# Minibinder variants against phospholipase A2

The target is phospholipase A2 from birds.

Target sequence: MKNLLFVLFLAWLLPARSSVLELERMIRAATGRSALLSYSWYGCFCGIGGRGTPVDSTDRCCHAHDCCYRKLREGTCTPLITPYRFDIADGDIICSDEQSWCKRETCLCDKAVASCFASALHSYNRSYLFYFKLKCQGSKLQC

Starting binder: SLEKAKEIAIKLYTEYYKTGKELGMYYLDNKDEENDEEVIEILKIGWVLFLIAQAFYEFIESQ

All structures and effects on binding here are computed, and none has been tested by experiment.

## 1. Y17H

Does Y17H, in helix 1, make the binder hold the target better?

Result: Yes, predicted binding goes up. Tyrosine lies against the target's F130, Y131 and F132 and hydrogen-bonds to the F130 backbone. Histidine gives up the packing on F130 but keeps that bond and adds one to the Y131 backbone, which may explain the gain. Elsewhere, binder Y27 loosens from target L37. Y17H enters the working design.

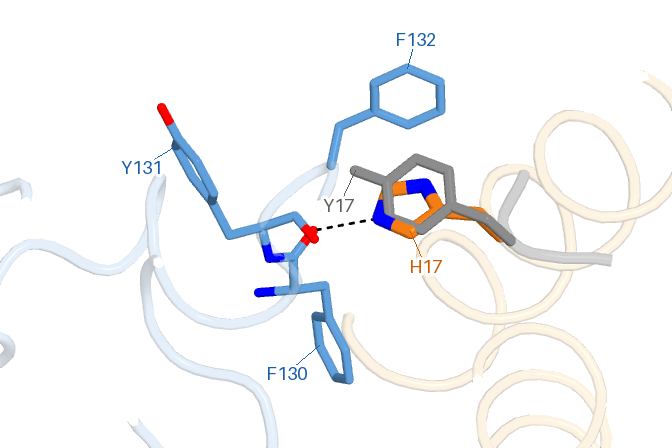
Y17H with target F130, Y131 and F132, showing the old side chain in gray, the new in orange and target residues in blue. These views use one predicted model apiece and draw its polar contacts as dashes; the text follows the consensus of the predictions, so the two can differ.

## 2. F50T

Can we make F50T, in helix 2, without losing binding?

Result: No, predicted binding drops sharply. Phenylalanine rests against target W41 and F130, whereas the threonine variant cannot be placed reliably on the target. A short, polar side chain probably covers these aromatic rings poorly.

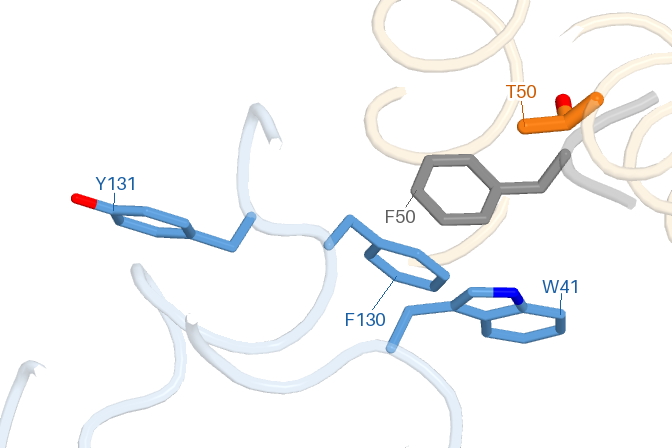
F50T laid onto the earlier design's pose, with target W41, F130 and Y131.

## 3. E61V

Would you keep or drop E61V, near the end of helix 2?

Result: Drop it; modeled binding suffers badly. Glutamate lies against target R51 and forms a salt bridge with it. Valine has no charge to offer, a likely reason that no dependable complex emerges.

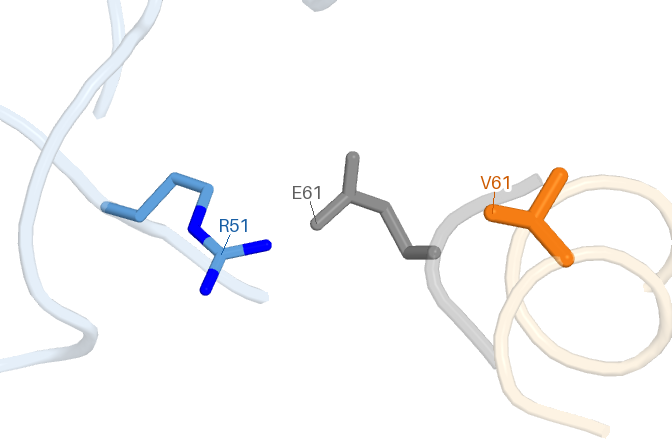
E61V with target R51.

## 4. D29L

Would D29L, in helix 1, help or hurt the interaction?

Result: It is predicted to hurt a great deal. Aspartate makes a salt bridge with target R126, and with leucine the binder's placement becomes uncertain. This arginine, too, seems to need an acidic partner.

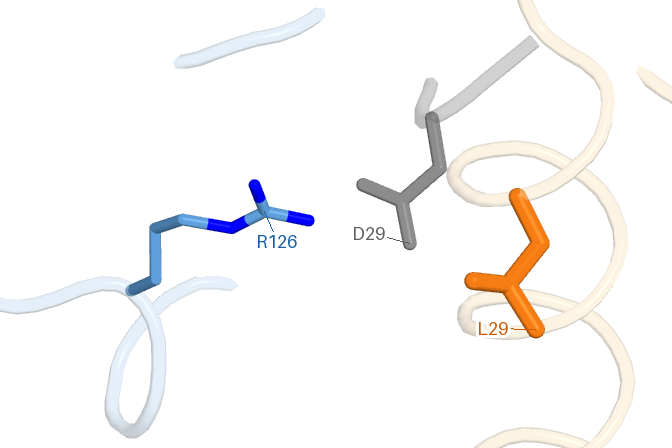
D29L superimposed on the earlier design's pose, with target R126.

## 5. F50Y

Put plainly, does F50Y help or harm binding?

Result: Neither, by the prediction. Tyrosine preserves the contacts with target W41 and F130 and adds a hydrogen bond to the backbone of target Y131. That bond may only repay the cost of taking a hydroxyl out of water. The working design stays as it is.

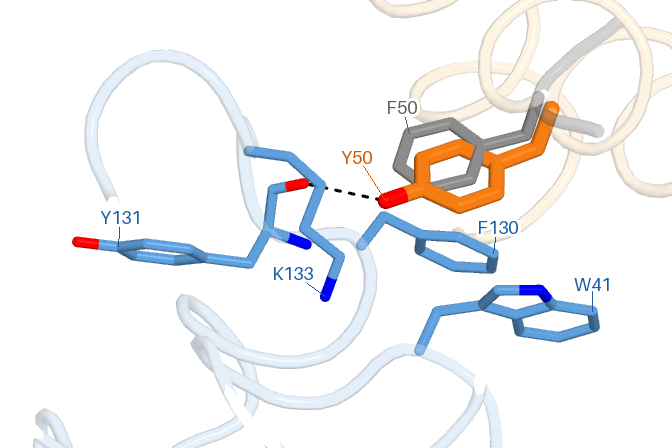
F50Y with target W41, F130, Y131 and K133.

## 6. G24M

Does G24M, in helix 1, improve binding?

Result: Yes, computed binding rises greatly. Glycine only grazes target F130, while methionine settles against the ring, plausibly filling a gap with flexible, nonpolar bulk. Although binder W47 loses contact with target L37, G24M joins the working design.

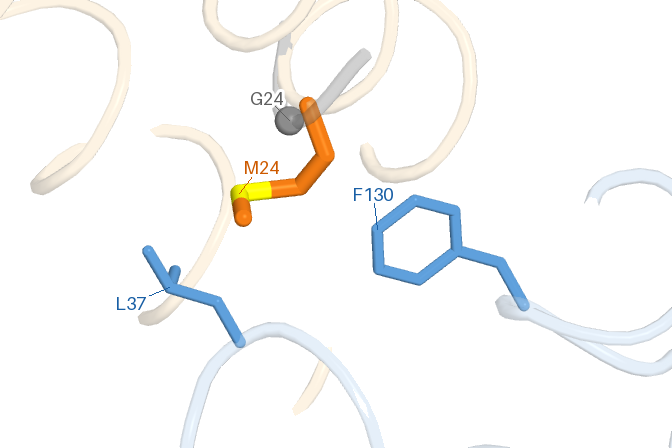
G24M with target L37 and F130.

## 7. M24F

Can M24F go in at no cost to binding?

Result: No, binding is expected to drop. Phenylalanine retains the contact with target F130 and also reaches target W41, but binder Q54 loses its own contact with that tryptophan. A rigid ring may fit this space less comfortably than methionine, which stays.

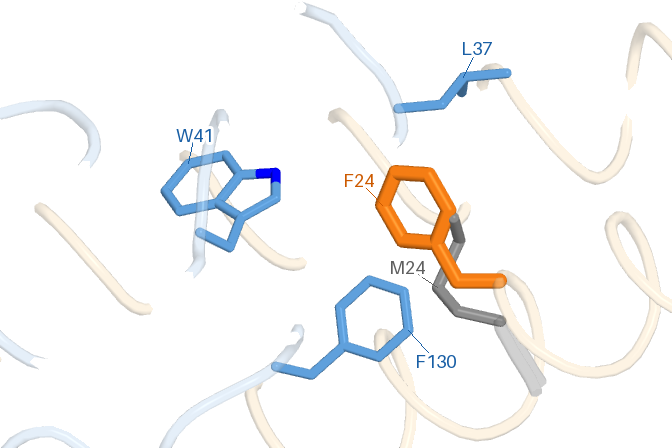
M24F with target L37, W41 and F130.

## 8. F50L

Should we keep the F50L variant or drop it?

Result: Keep it; predicted binding improves. Leucine meets target W41 and F130 just as phenylalanine does, so the contacts alone do not explain the gain. Taken with threonine and tyrosine, it suggests that the position needs a sizable hydrophobic group, though not necessarily a ring. The working design takes on F50L.

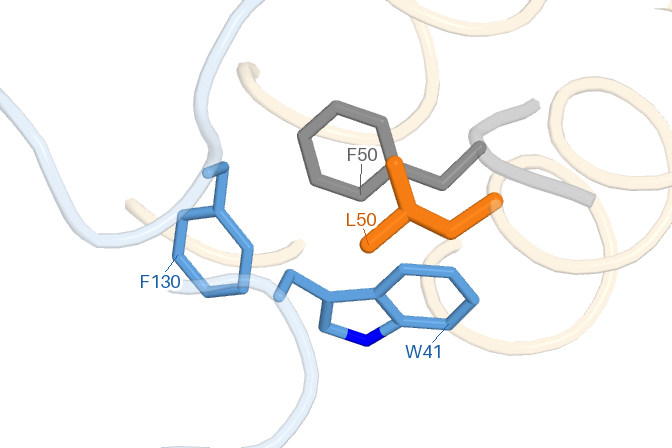
F50L with target W41 and F130.

## 9. V48T

Would V48T, in helix 2, strengthen or weaken the interaction?

Result: Neither, really, in the model. Valine just brushes target L8 and threonine has no lasting contact, so there seems little to lose. The binder keeps V48.

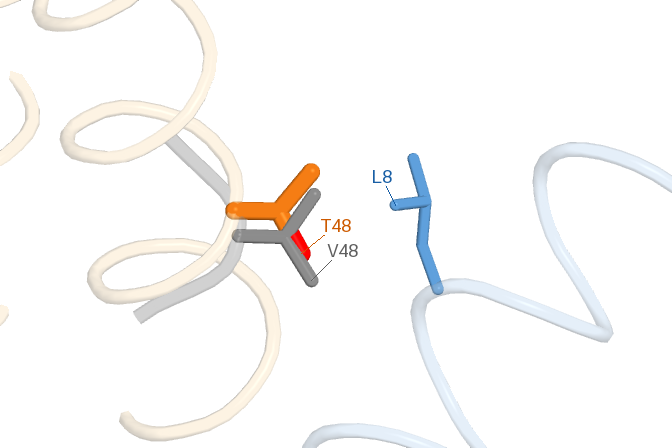
V48T with target L8.

## 10. Q54N

Is Q54N, in helix 2, a help or a harm?

Result: Neither; predicted binding is about level. Both amides lie against target W41, so the shorter one apparently reaches far enough. The mutation is not carried forward.

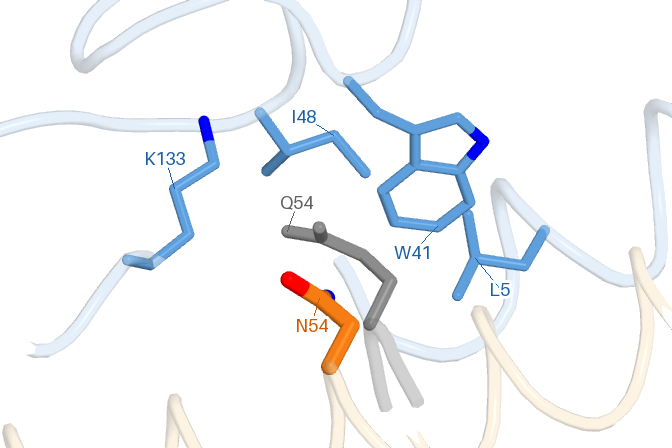
Q54N with target L5, W41, I48 and K133.

## 11. I10V

Does I10V, in helix 1, make for tighter binding?

Result: No, computed binding stays about the same. Isoleucine and valine both merely skim target L134, suggesting that the extra carbon contributes little. Binder I10 remains.

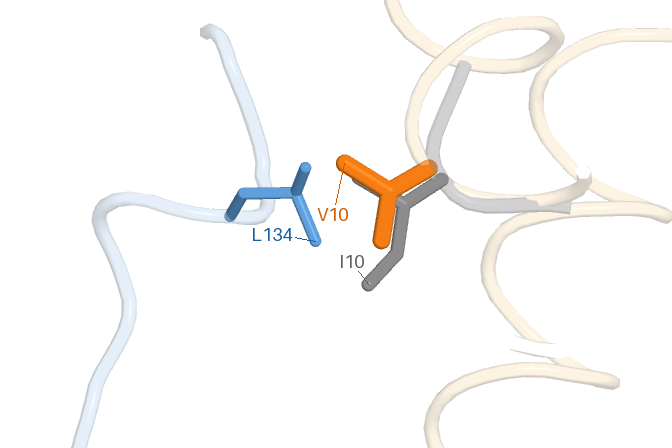
I10V with target L134.

## 12. Y13V

Can we introduce Y13V, in helix 1, and preserve binding?

Result: No, predicted binding falls steeply. Tyrosine lies across target F132, K133 and L134 and hydrogen-bonds to the K133 backbone. Valine still touches F132 and L134 but loses K133 altogether, presumably for lack of length and a hydroxyl.

The changes spread. Binder H17 loses its bond to target Y131, and binder M25 and W47 part from target R126 and S40, respectively. A new contact between binder L28 and target L37 does not compensate, so Y13 stays.

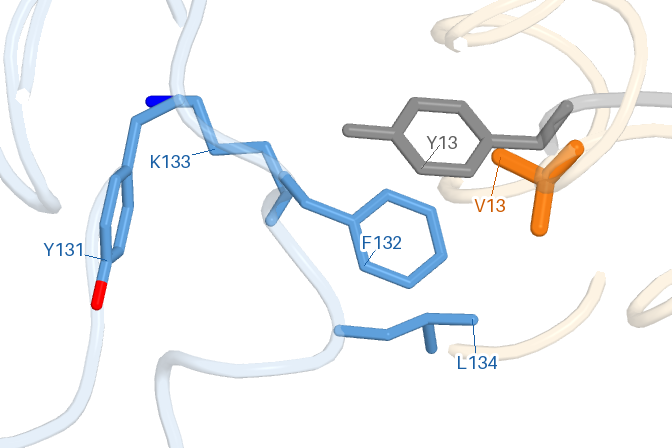
Y13V with target Y131, F132, K133 and L134.

## 13. L43M

Is L43M, in helix 2, one to keep or to drop?

Result: Either way; modeled binding hardly shifts. Leucine has only a glancing contact with target L37, and methionine has no consistent one. Binder L28 picks up target L37, while binder M25 and W47 let go of target R126 and S40, so those contacts appear dispensable. The working design retains L43.

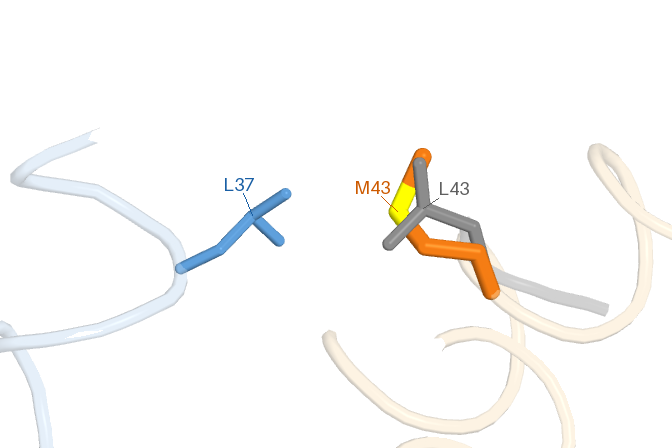
L43M with target L37.

## 14. M25D

Would M25D, in helix 1, help or hurt?

Result: It hurts predicted binding severely. Methionine nestles against target R126 and F130, and the aspartate variant finds no convincing bound arrangement. An acid near arginine may look attractive, but this position probably needs a long, nonpolar side chain to cover the neighboring ring.

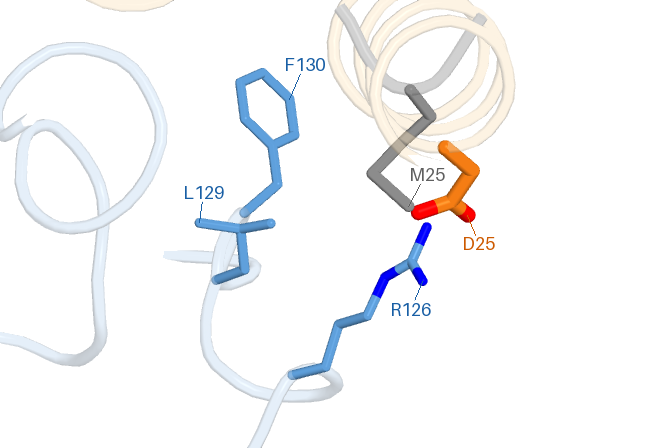
M25D with target R126, L129 and F130.

## 15. Y27V

In plain terms, does Y27V, in helix 1, benefit or harm binding?

Result: Neither, according to the prediction. Tyrosine is scarcely in touch with target L37, and valine makes no stable contact. Binder L28 gains contact with that leucine, perhaps offsetting any small loss. The working design is unchanged.

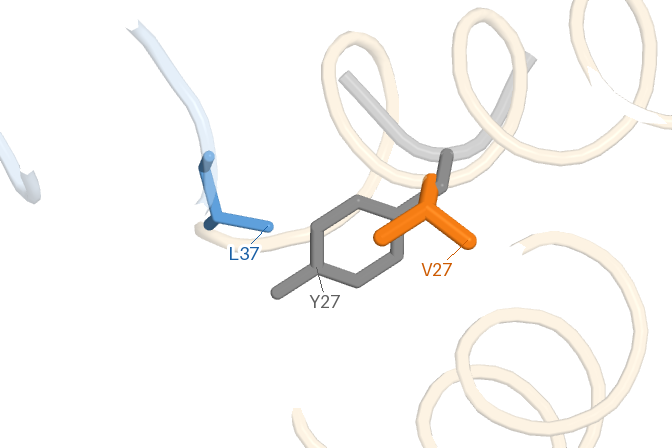
Y27V with target L37.

## 16. L51Q

Does L51Q, in helix 2, give the binder a better grip?

Result: No, binding is expected to stay much the same. Leucine sits against target W41, which glutamine hardly reaches, and binder W47 loses target S40. Other binder side chains may cover the tryptophan well enough. L51 stays in the working design.

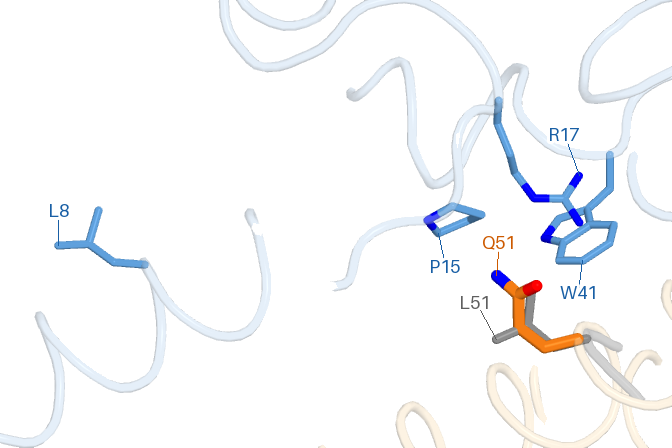
L51Q with target L8, P15, R17 and W41.

## 17. I52F

Can we use I52F, in helix 2, without sacrificing binding?

Result: Yes, predicted binding holds steady. Neither side chain keeps up any contact with the target, which likely explains the tolerance. With no gain, the mutation is left out.

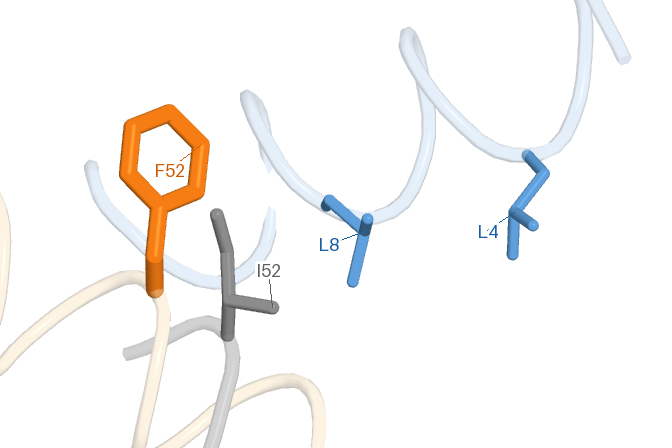
I52F with target L4 and L8.

## The final design and what the target favors

The best design in the series is Y17H+G24M+F50L. It is predicted to bind far better than the start, and its interface is modeled with confidence.

Final binder: SLEKAKEIAIKLYTEYHKTGKELMMYYLDNKDEENDEEVIEILKIGWVLLLIAQAFYEFIESQ

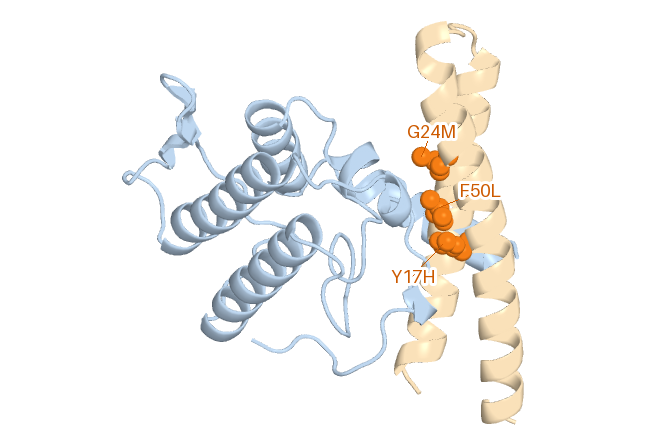
The final complex, with the target in pale blue, the binder in pale orange and side chains that differ from the start as orange spheres.

The predictions favor nonpolar cover for target W41 and F130, supplied by methionine at binder positions 24 and 25 and leucine at 50. Phenylalanine does less well at both 24 and 50. Along the target backbone from F130 to K133, they favor rings that can both pack and hydrogen-bond, namely binder Y13 and H17. They also favor acids at binder positions 29 and 61, paired with target R126 and R51.

Binder positions 10, 27, 43, 48, 51, 52 and 54 each tolerate the one substitution tried, without gain. The changes to avoid, on these predictions, are replacing either acid with a hydrophobic residue, shortening binder Y13, and putting a short polar or charged side chain at 25 or 50.